# Mutational analysis of a minibinder against Xanthobacter PhnB

The target was the putative glyoxalase superfamily protein PhnB from Xanthobacter.

Target sequence: MSDTAETTMPSIDPAAMPPVKGGVTAYVTVEGAMKAADFYRQALGAELAFAIPPDESGRTMHVHLYINGSSVMLADPYPEYCSGTVEKLGGFNLSLHVGDTDAAFARAVEAGATPVMPPEDMFWGARYAQVRDPFGVLWAFNQPR

Starting binder sequence: SSAEKILRSNLEFLIEILLRVLDTSDEEEIRRSVAYIKLIAEQIAARFAKANSSSPSYKSFKEFIEVLRKYLNGEISEEELRKALEELKKR

Computed backbone of the complex, before any changes:
């Protein structure tokens, strides 16, 4: 079964280009950006706002998602043609403020994320969890109580 | 080269979107769409800049971005924008 960008993309209407939401937006370079978009729709409830259709290699230069009301951009690396490799950074995560950390964690794991920190009541009063997704991105779920 | 084909294909896609917007939208929507597409084009160009600065397709991408900037700044008209986009598409 083939899955094309057109079947997984929302209707693209040039007269209604999507706004960029949020001041700081993540621009994540991952191998398989359209597959990552599909994963984030399943795992995190992401909405696909716009994408350049994948090329013959299945790669795309730009995907625009809304995750928890904020814009997140994805792109495939093109290491044979681009100046940089995907750098691995540490010491951060992408934190989602959610209404139910246990439900968000379970949904992400069911979709294929790997538990890093199962839901726990933290000393500062939040219900907190972390997962790592199949593309290497670390996500946190934070539910204030 | 394959880099030339990838850059050219992305440029043509972005141009075609804007040409359709010019045909179907009012001035406010045209300006918003140009700003959005310029953002995308800038991100793509930034990723290709180091290894492809002398590429004809990369130079066309830079010219595309400059044309969009001029339109947004009021330096060229909507009709001048359309003509520039059609010229870039033909290259």
């Amino acid at each position: 079964m083939s899955d094309t960008a057109e079947t997984t993309m929302p209707s693209i209407d040039p007269a209604a280009m999507p706004p960029v939401k949020g001041g700081v937006t993540a621009y994540v370079t991952v191998e398989g950006a359209m597959k990552a978009a599909d994963f984030y729709r399943q795992a995190l409830g992401a909405e696909l706002a716009f994408a350049i259709p994948p090329d013959e290699s299945g790669r795309t230069m730009h995907v625009h998602l809304y995750i928890n009301g904020s814009s997140v951009m994805l792109a495939d690396p093109y290491p044979e043609y681009c100046s940089g490799t995907v750098e691995k950074l540490g010491g951060f995560n992408l934190s989602l403020h959610v209404g139910d950390t246990d439900a968000a964690f379970a949904r992400a794991v069911e979709a294929g994320a790997t538990p890093v920190m199962p839901p726990e009541d933290m000393f500062w009063g939040a219900r907190y969890a972390q997962v790592r997704d199949p593309f290497g991105v670390l996500w946190a779920f934070n539910q204030p109580r | 080269s394959s880099a030339e084909k990838i850059l050219r294909s992305n440029l043509e896609f972005l141009i075609e979107i804007l040409l359709r917007v010019l045909d179907t939208s009012d001035e406010e929507e045209i300006r918003r769409s140009v700003a959005y597409i310029k953002l995308i084009a800038e991100q793509i160009a930034a990723r290709f800049a180091k290894a492809n600065s002398s590429s004809p397709s990369y130079k066309s991408f830079k010219e595309f971005i400059e044309v969009l900037r001029k339109y947004l700044n009021g330096e060229i008209s909507e009709e001048e924008l359309r003509k520039a986009l059609e010229e870039l598409k033909k290259r």

All structures and binding effects described here came from computational prediction, and none was measured.

## Round 1: S2L/S33Y/I40E

The triple mutation S2L/S33Y/I40E was strongly disfavored by the calculation relative to the starting design, which remained the baseline. In that design, binder S2 on helix 1 hydrogen-bonded to target Y81, while on helix 2, S33 rested against target M17 and I40 against target F50 and H62. The variant could not be placed reliably on the target. A charge beside F50 or a bulky ring beside M17 might have disrupted the fit, but the mutations were not separated.

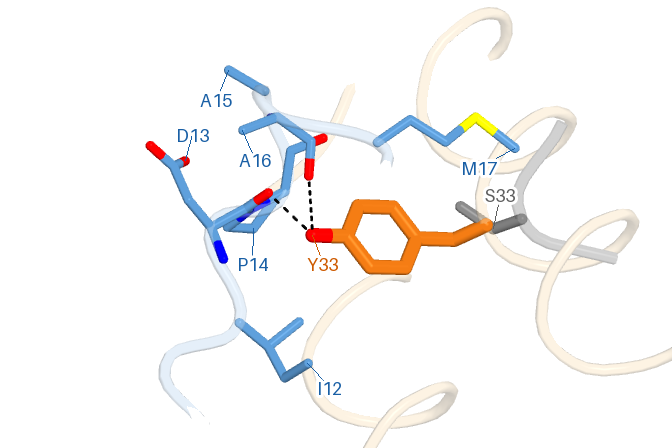
Binder S33Y near target P14, A15, A16 and M17, with the old side chain in gray, the new one in orange and target residues in blue. Only one of the repeated predictions is pictured each time, with dashes for its possible hydrogen bonds; the description keeps to bonds found in a majority of the models.

## Round 2: R47W

R47W left predicted affinity essentially unchanged and was not retained. Binder R47, on helix 2, had hydrogen-bonded to the backbone of target D76 and S83. Tryptophan lay against target M61 instead, and the bond from binder S2 to target Y81 also disappeared. The new nonpolar contact may have offset the polar losses.

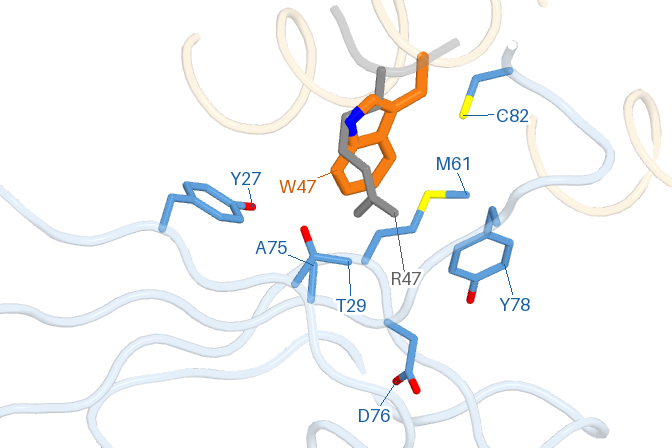
Binder R47W with target Y27, M61, D76, Y78 and C82.

## Round 3: E29D

E29D was expected to enhance affinity and became the baseline. Binder E29, on helix 2, had only grazed target A15 and A16, and the shorter aspartate kept the charge but made no persistent target contact in this model. Elsewhere, binder R47 gained a hydrogen bond to the backbone of target P77. The benefit may have been indirect, since the local contacts did not explain it.

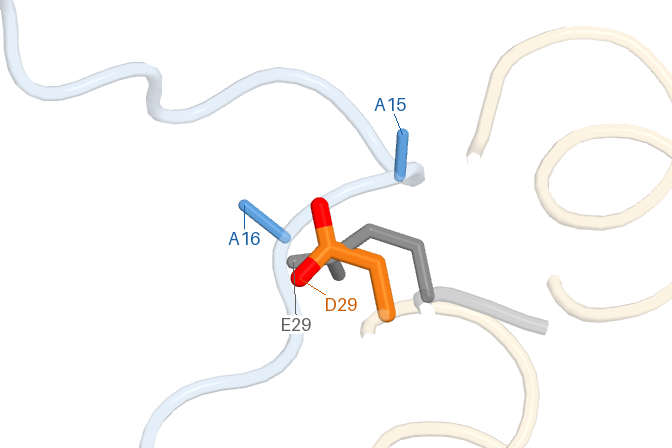
Binder E29D beside target A15 and A16.

## Round 4: A51V

The calculation was indifferent to A51V, and alanine was kept. Valine turned a marginal contact between binder helix 2 and target Y81 into steady packing. However, binder R47 and N52 lost their hydrogen bonds to the backbone of target P77 and Y81, respectively, which may have cancelled any gain.

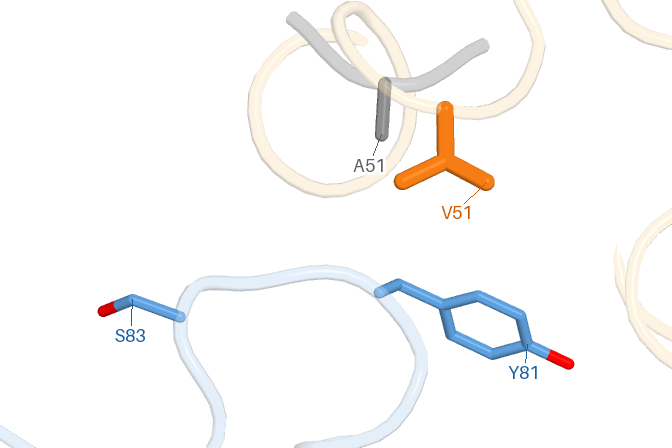
Binder A51V beside target Y81 and S83.

## Round 5: R20Q/R47Y/F48M

R20Q/R47Y/F48M was expected to reduce affinity and was discarded. Binder Q20 lost the faint contact that arginine had made with target P14. Binder Y47 exchanged the hydrogen bonds to the backbone of target D76 and P77 for one to the Y78 backbone, and packed against Y78 and C82. Binder M48 still reached target M61 and Y81 but, unlike phenylalanine, missed C82. A poorer fit against these target loops was plausible, although no single mutation could be blamed.

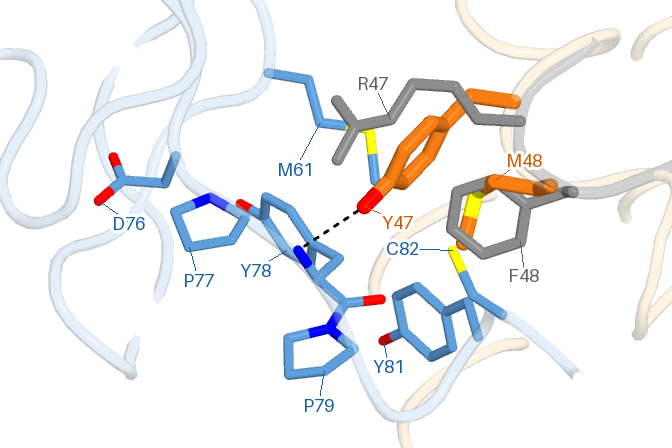
Binder R47Y/F48M with target M61, D76, P77, Y78, Y81 and C82.

## Round 6: Y36F

A large reduction in affinity was predicted for Y36F, so the baseline stood. Binder Y36, on helix 2, had nestled among target M17, P18, V20, F50 and H64, and hydrogen-bonded to H64. Phenylalanine retained the loop contacts with M17, P18 and V20 but lost both strand residues, F50 and H64. Binder R32 also lost a hydrogen bond to the backbone of target M17. Because only a hydroxyl had been removed, its bond to H64 probably anchored the ring.

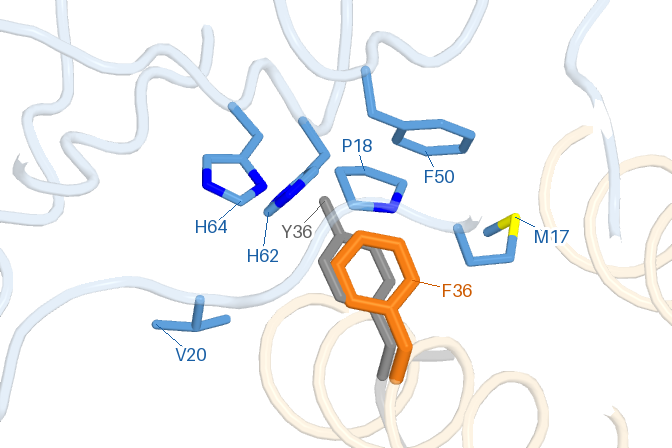
Binder Y36F among target M17, P18, V20, F50, H62 and H64.

## Round 7: F13V/R20M/I40Y

The calculation heavily disfavored F13V/R20M/I40Y, which was not carried forward. In the baseline, binder F13 on helix 1 covered target F50, I52 and P53, binder I40 met target F50 and H62, and binder R20 was peripheral. No dependable binding mode emerged for the variant. Shrinking one side chain beside target F50 while enlarging another may have spoiled the shape match.

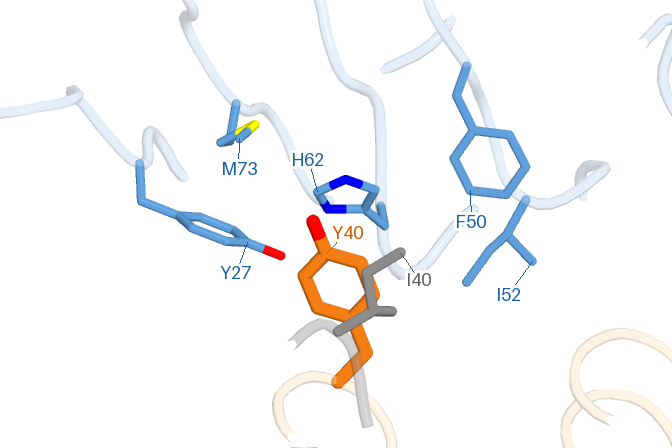
Binder I40Y near target Y27, F50, I52, H62 and M73.

## Round 8: I44V

I44V was disfavored by the calculation, and isoleucine stayed. Both side chains packed from binder helix 2 against target M61, although in the variant binder R47 lost its hydrogen bond to the backbone of target P77. That bond had been lost without a net penalty in round 4, so looser packing by valine, which is one carbon smaller, seemed the likelier cause.

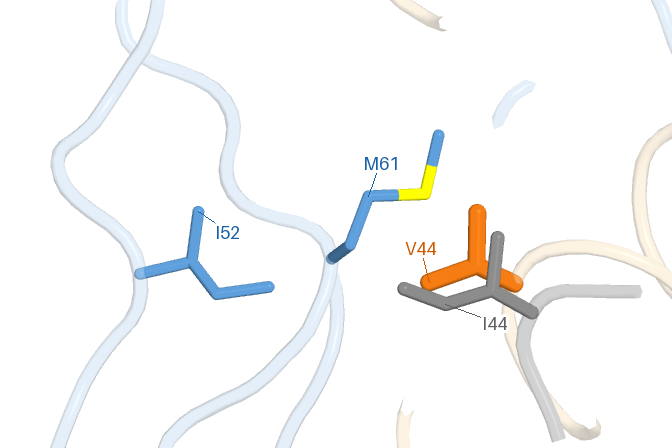
Binder I44V beside target I52 and M61.

## Round 9: S2G/I6L/L39M

S2G/I6L/L39M was expected to enhance affinity and joined E29D in the new baseline. Binder G2 gave up the serine's hydrogen bond to target Y81, while binder L6 preserved the packing against target Y78 and Y81. On helix 2, L39 had made no lasting target contact, but methionine reached target V20 and M73. Binder R47 also gained contact with target M61. The long, flexible M39 offered a plausible explanation by extending the hydrophobic interface, although it was not tested alone.

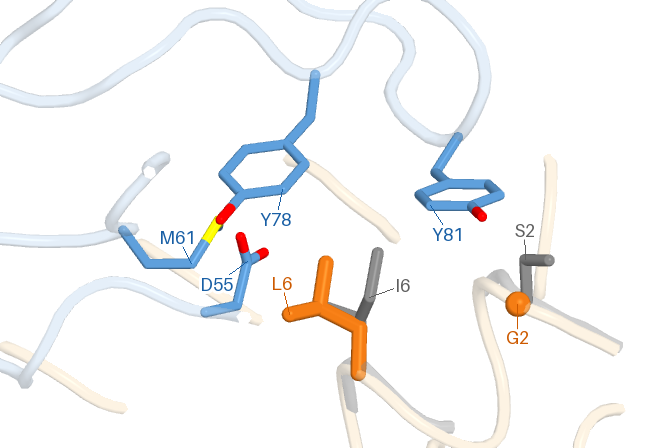
Binder I6L and S2G with target D55, M61, Y78 and Y81.

## Round 10: A51K

No appreciable change in affinity was predicted for A51K, which was not adopted. Where binder A51 had merely brushed target Y81, lysine hydrogen-bonded to the backbone of target P79 and C82 and packed against C82. As with valine, added contact brought no advantage, perhaps because this position lay at the rim of the interface.

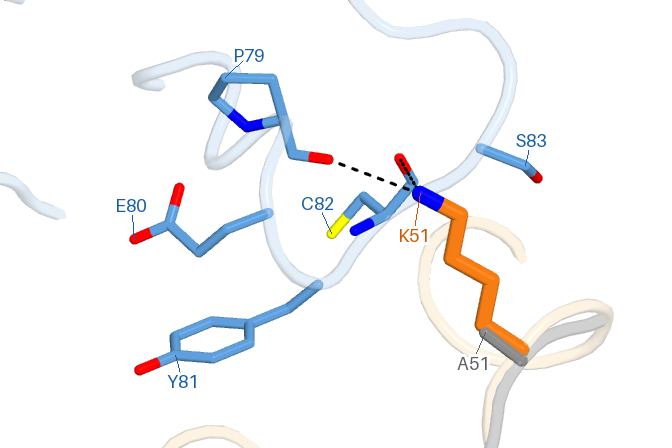
Binder A51K near target P79, Y81, C82 and S83.

## Round 11: L6F/R32K/R47Y

L6F/R32K/R47Y was expected to reduce affinity sharply and was dropped. Binder F6 added target M61 to the existing contacts with Y78 and Y81, whereas binder K32 lost the arginine's hydrogen bond to the backbone of target M17. Binder Y47 again bonded to the backbone of target Y78 instead of D76 and P77, and binder F48 lost target C82. The resemblance to round 5 cast suspicion on R47Y, but the other mutations could also have contributed.

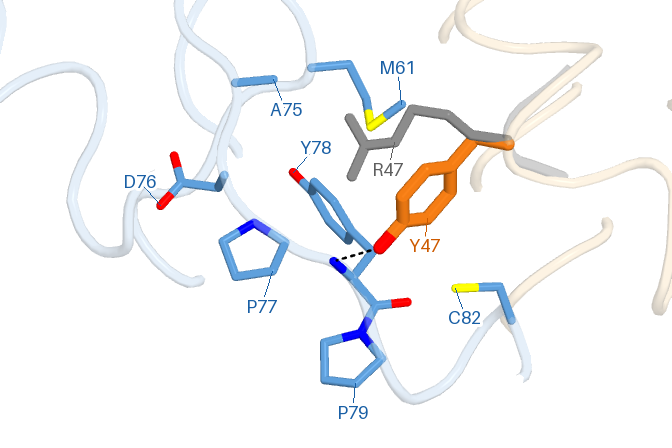
Binder R47Y with target M61, D76, P77, Y78 and C82.

## Round 12: K50D

K50D was neither favored nor disfavored by the calculation, and the baseline was unchanged. Lysine and aspartate at this position on binder helix 2 both leaned on target S83. Tolerance of the charge reversal suggested that the contact depended little on electrostatics.

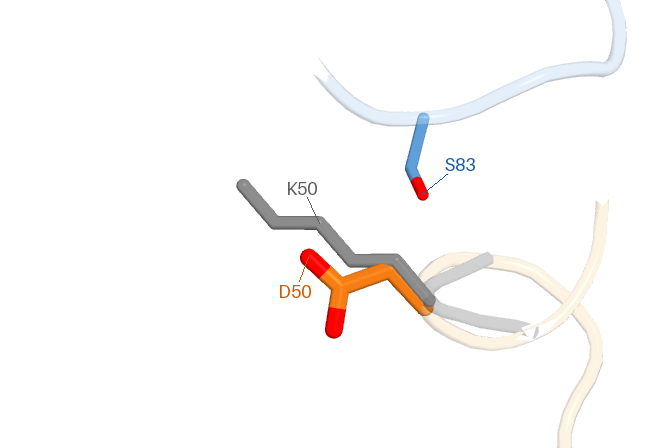
Binder K50D beside target S83.

## Round 13: N10E/Y36F/Q43E

Predicted affinity fell steeply with N10E/Y36F/Q43E, which was set aside. Binder E10 packed against target M61, which asparagine had only skimmed, and binder E43 kept the glutamine's contact with target Y27. Binder F36 retained target F50 this time but again lost H64. Round 6 suggested that the missing hydroxyl could account for the decline, leaving the effect of the added charges unresolved.

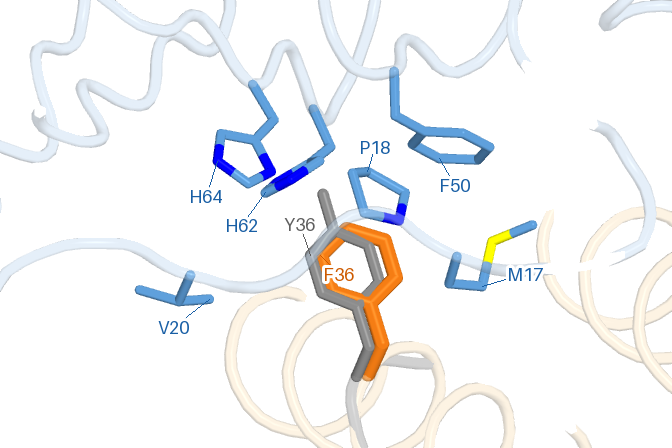
Binder Y36F with target M17, P18, V20, F50 and H64.

## Round 14: G2A/S33E/I37V

The calculation disfavored G2A/S33E/I37V, and the baseline was retained. Binder A2 sat more closely against target Y81. Binder E33 kept the serine's packing and hydrogen bond with target M17 and also reached A16, while binder V37, like isoleucine, touched M17. Elsewhere, binder D29 lost a contact with target A16 that was present in this baseline, and R47 lost target M61. Glutamate may have suited the nonpolar loop poorly, but the contacts gave no clear cause.

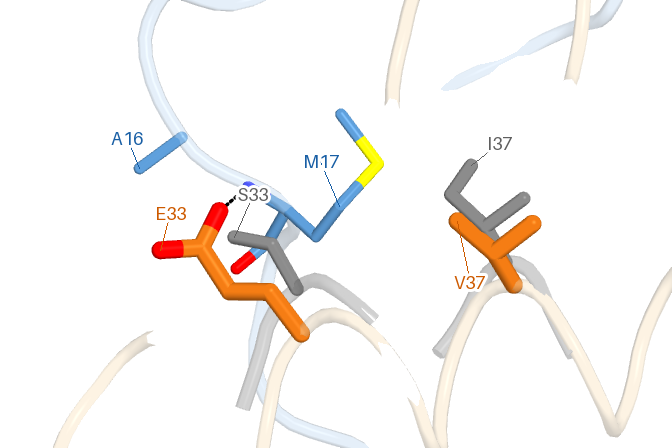
Binder S33E/I37V beside target A16 and M17.

## Round 15: R20E/V21I/I40V

R20E/V21I/I40V was expected to leave affinity about the same and was not kept. Binder position 20 remained at the edge of target P14 despite the charge reversal. Binder I21 packed against target M17, whereas valine had only grazed A15 and A16. Binder V40 held target H62 but no longer reached F50. These small changes in packing may have balanced out.

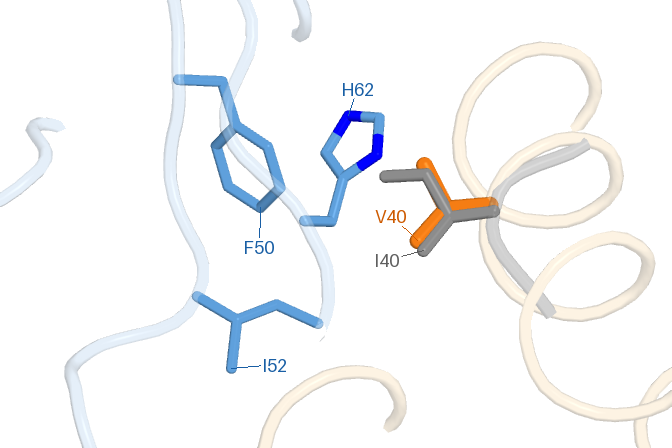
Binder I40V near target F50, I52 and H62.

## Round 16: N10R/F13L/V21G

A reduction in affinity was expected from N10R/F13L/V21G, so it was not adopted. Binder R10 gained a hydrogen bond to the backbone of target P53 and packed against M61. Binder L13, however, lost target F50 and scarcely reached I52 and P53, and G21 had no steady target contact. Binder I17 also lost target M17. Removal of the aromatic ring may have outweighed the new bond, although glycine could also have destabilized helix 1.

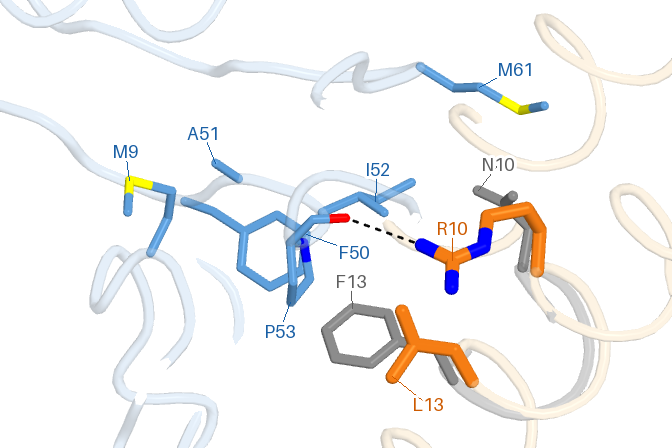
Binder F13L and N10R with target F50, I52, P53 and M61.

## Round 17: Q43N

Q43N made little difference to the calculation, and glutamine was retained. The shorter amide on binder helix 2 kept the packing against target Y27 and added a hydrogen bond to it. That bond may have done little more than replace interactions with water.

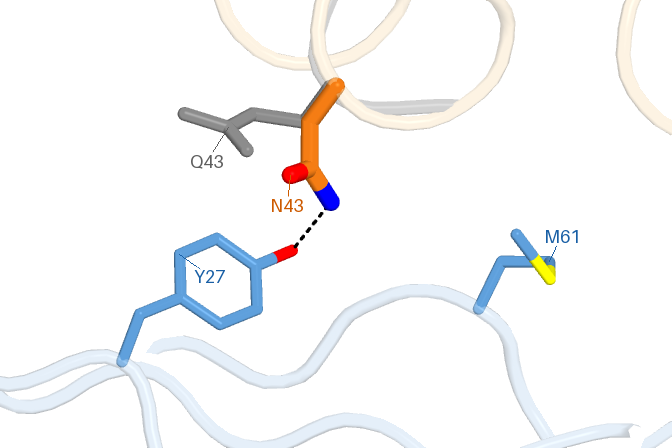
Binder Q43N beside target Y27 and M61.

## Final design and target preferences

The best design was the baseline from round 9, carrying S2G/I6L/E29D/L39M. It was strongly favored over the starting design by the calculation, and its interface was modelled with confidence.

Final binder sequence: SGAEKLLRSNLEFLIEILLRVLDTSDEEDIRRSVAYIKMIAEQIAARFAKANSSSPSYKSFKEFIEVLRKYLNGEISEEELRKALEELKKR

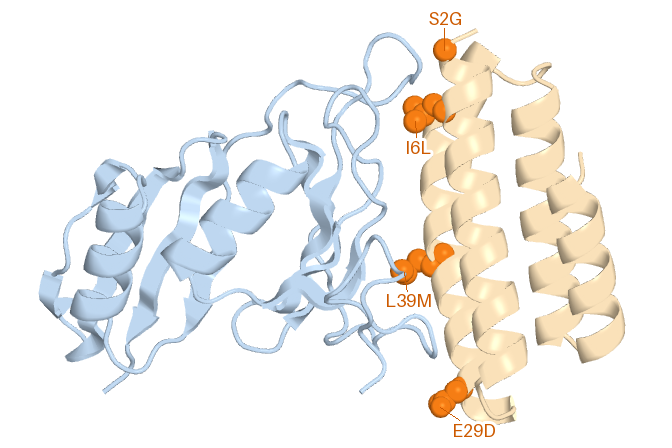
The final complex, with the target in pale blue, the binder in pale orange and the side chains that differ from the start as orange spheres.

The predictions favored a largely hydrophobic binder face anchored by Y36, with its ring among target M17, P18, V20 and F50 and its hydroxyl bonded to H64. Binder position 44 preferred isoleucine to valine against target M61, and position 29 preferred aspartate to glutamate for reasons that remained unclear.

Evidence from combined mutations was less direct. It supported an aromatic residue at binder position 13 over target F50, I52 and P53, a methionine at 39 reaching target V20 and M73, and a branched aliphatic residue at 40 beside target H62. Binder L6 and F48 supplied nonpolar packing around target Y81, while R32, S33 and R47 bonded to the backbone of target loops. Tryptophan was also tolerated at 47, and the substitutions tested alone at 43, 50 and 51 were neutral.

The clearest change to avoid was removal of the binder's Y36 hydroxyl. Smaller residues at 13, glutamate or tyrosine at 33 or 40, and tyrosine at 47 appeared only in disfavored combinations and warranted caution. Extra peripheral contacts were not in themselves enough to enhance predicted affinity.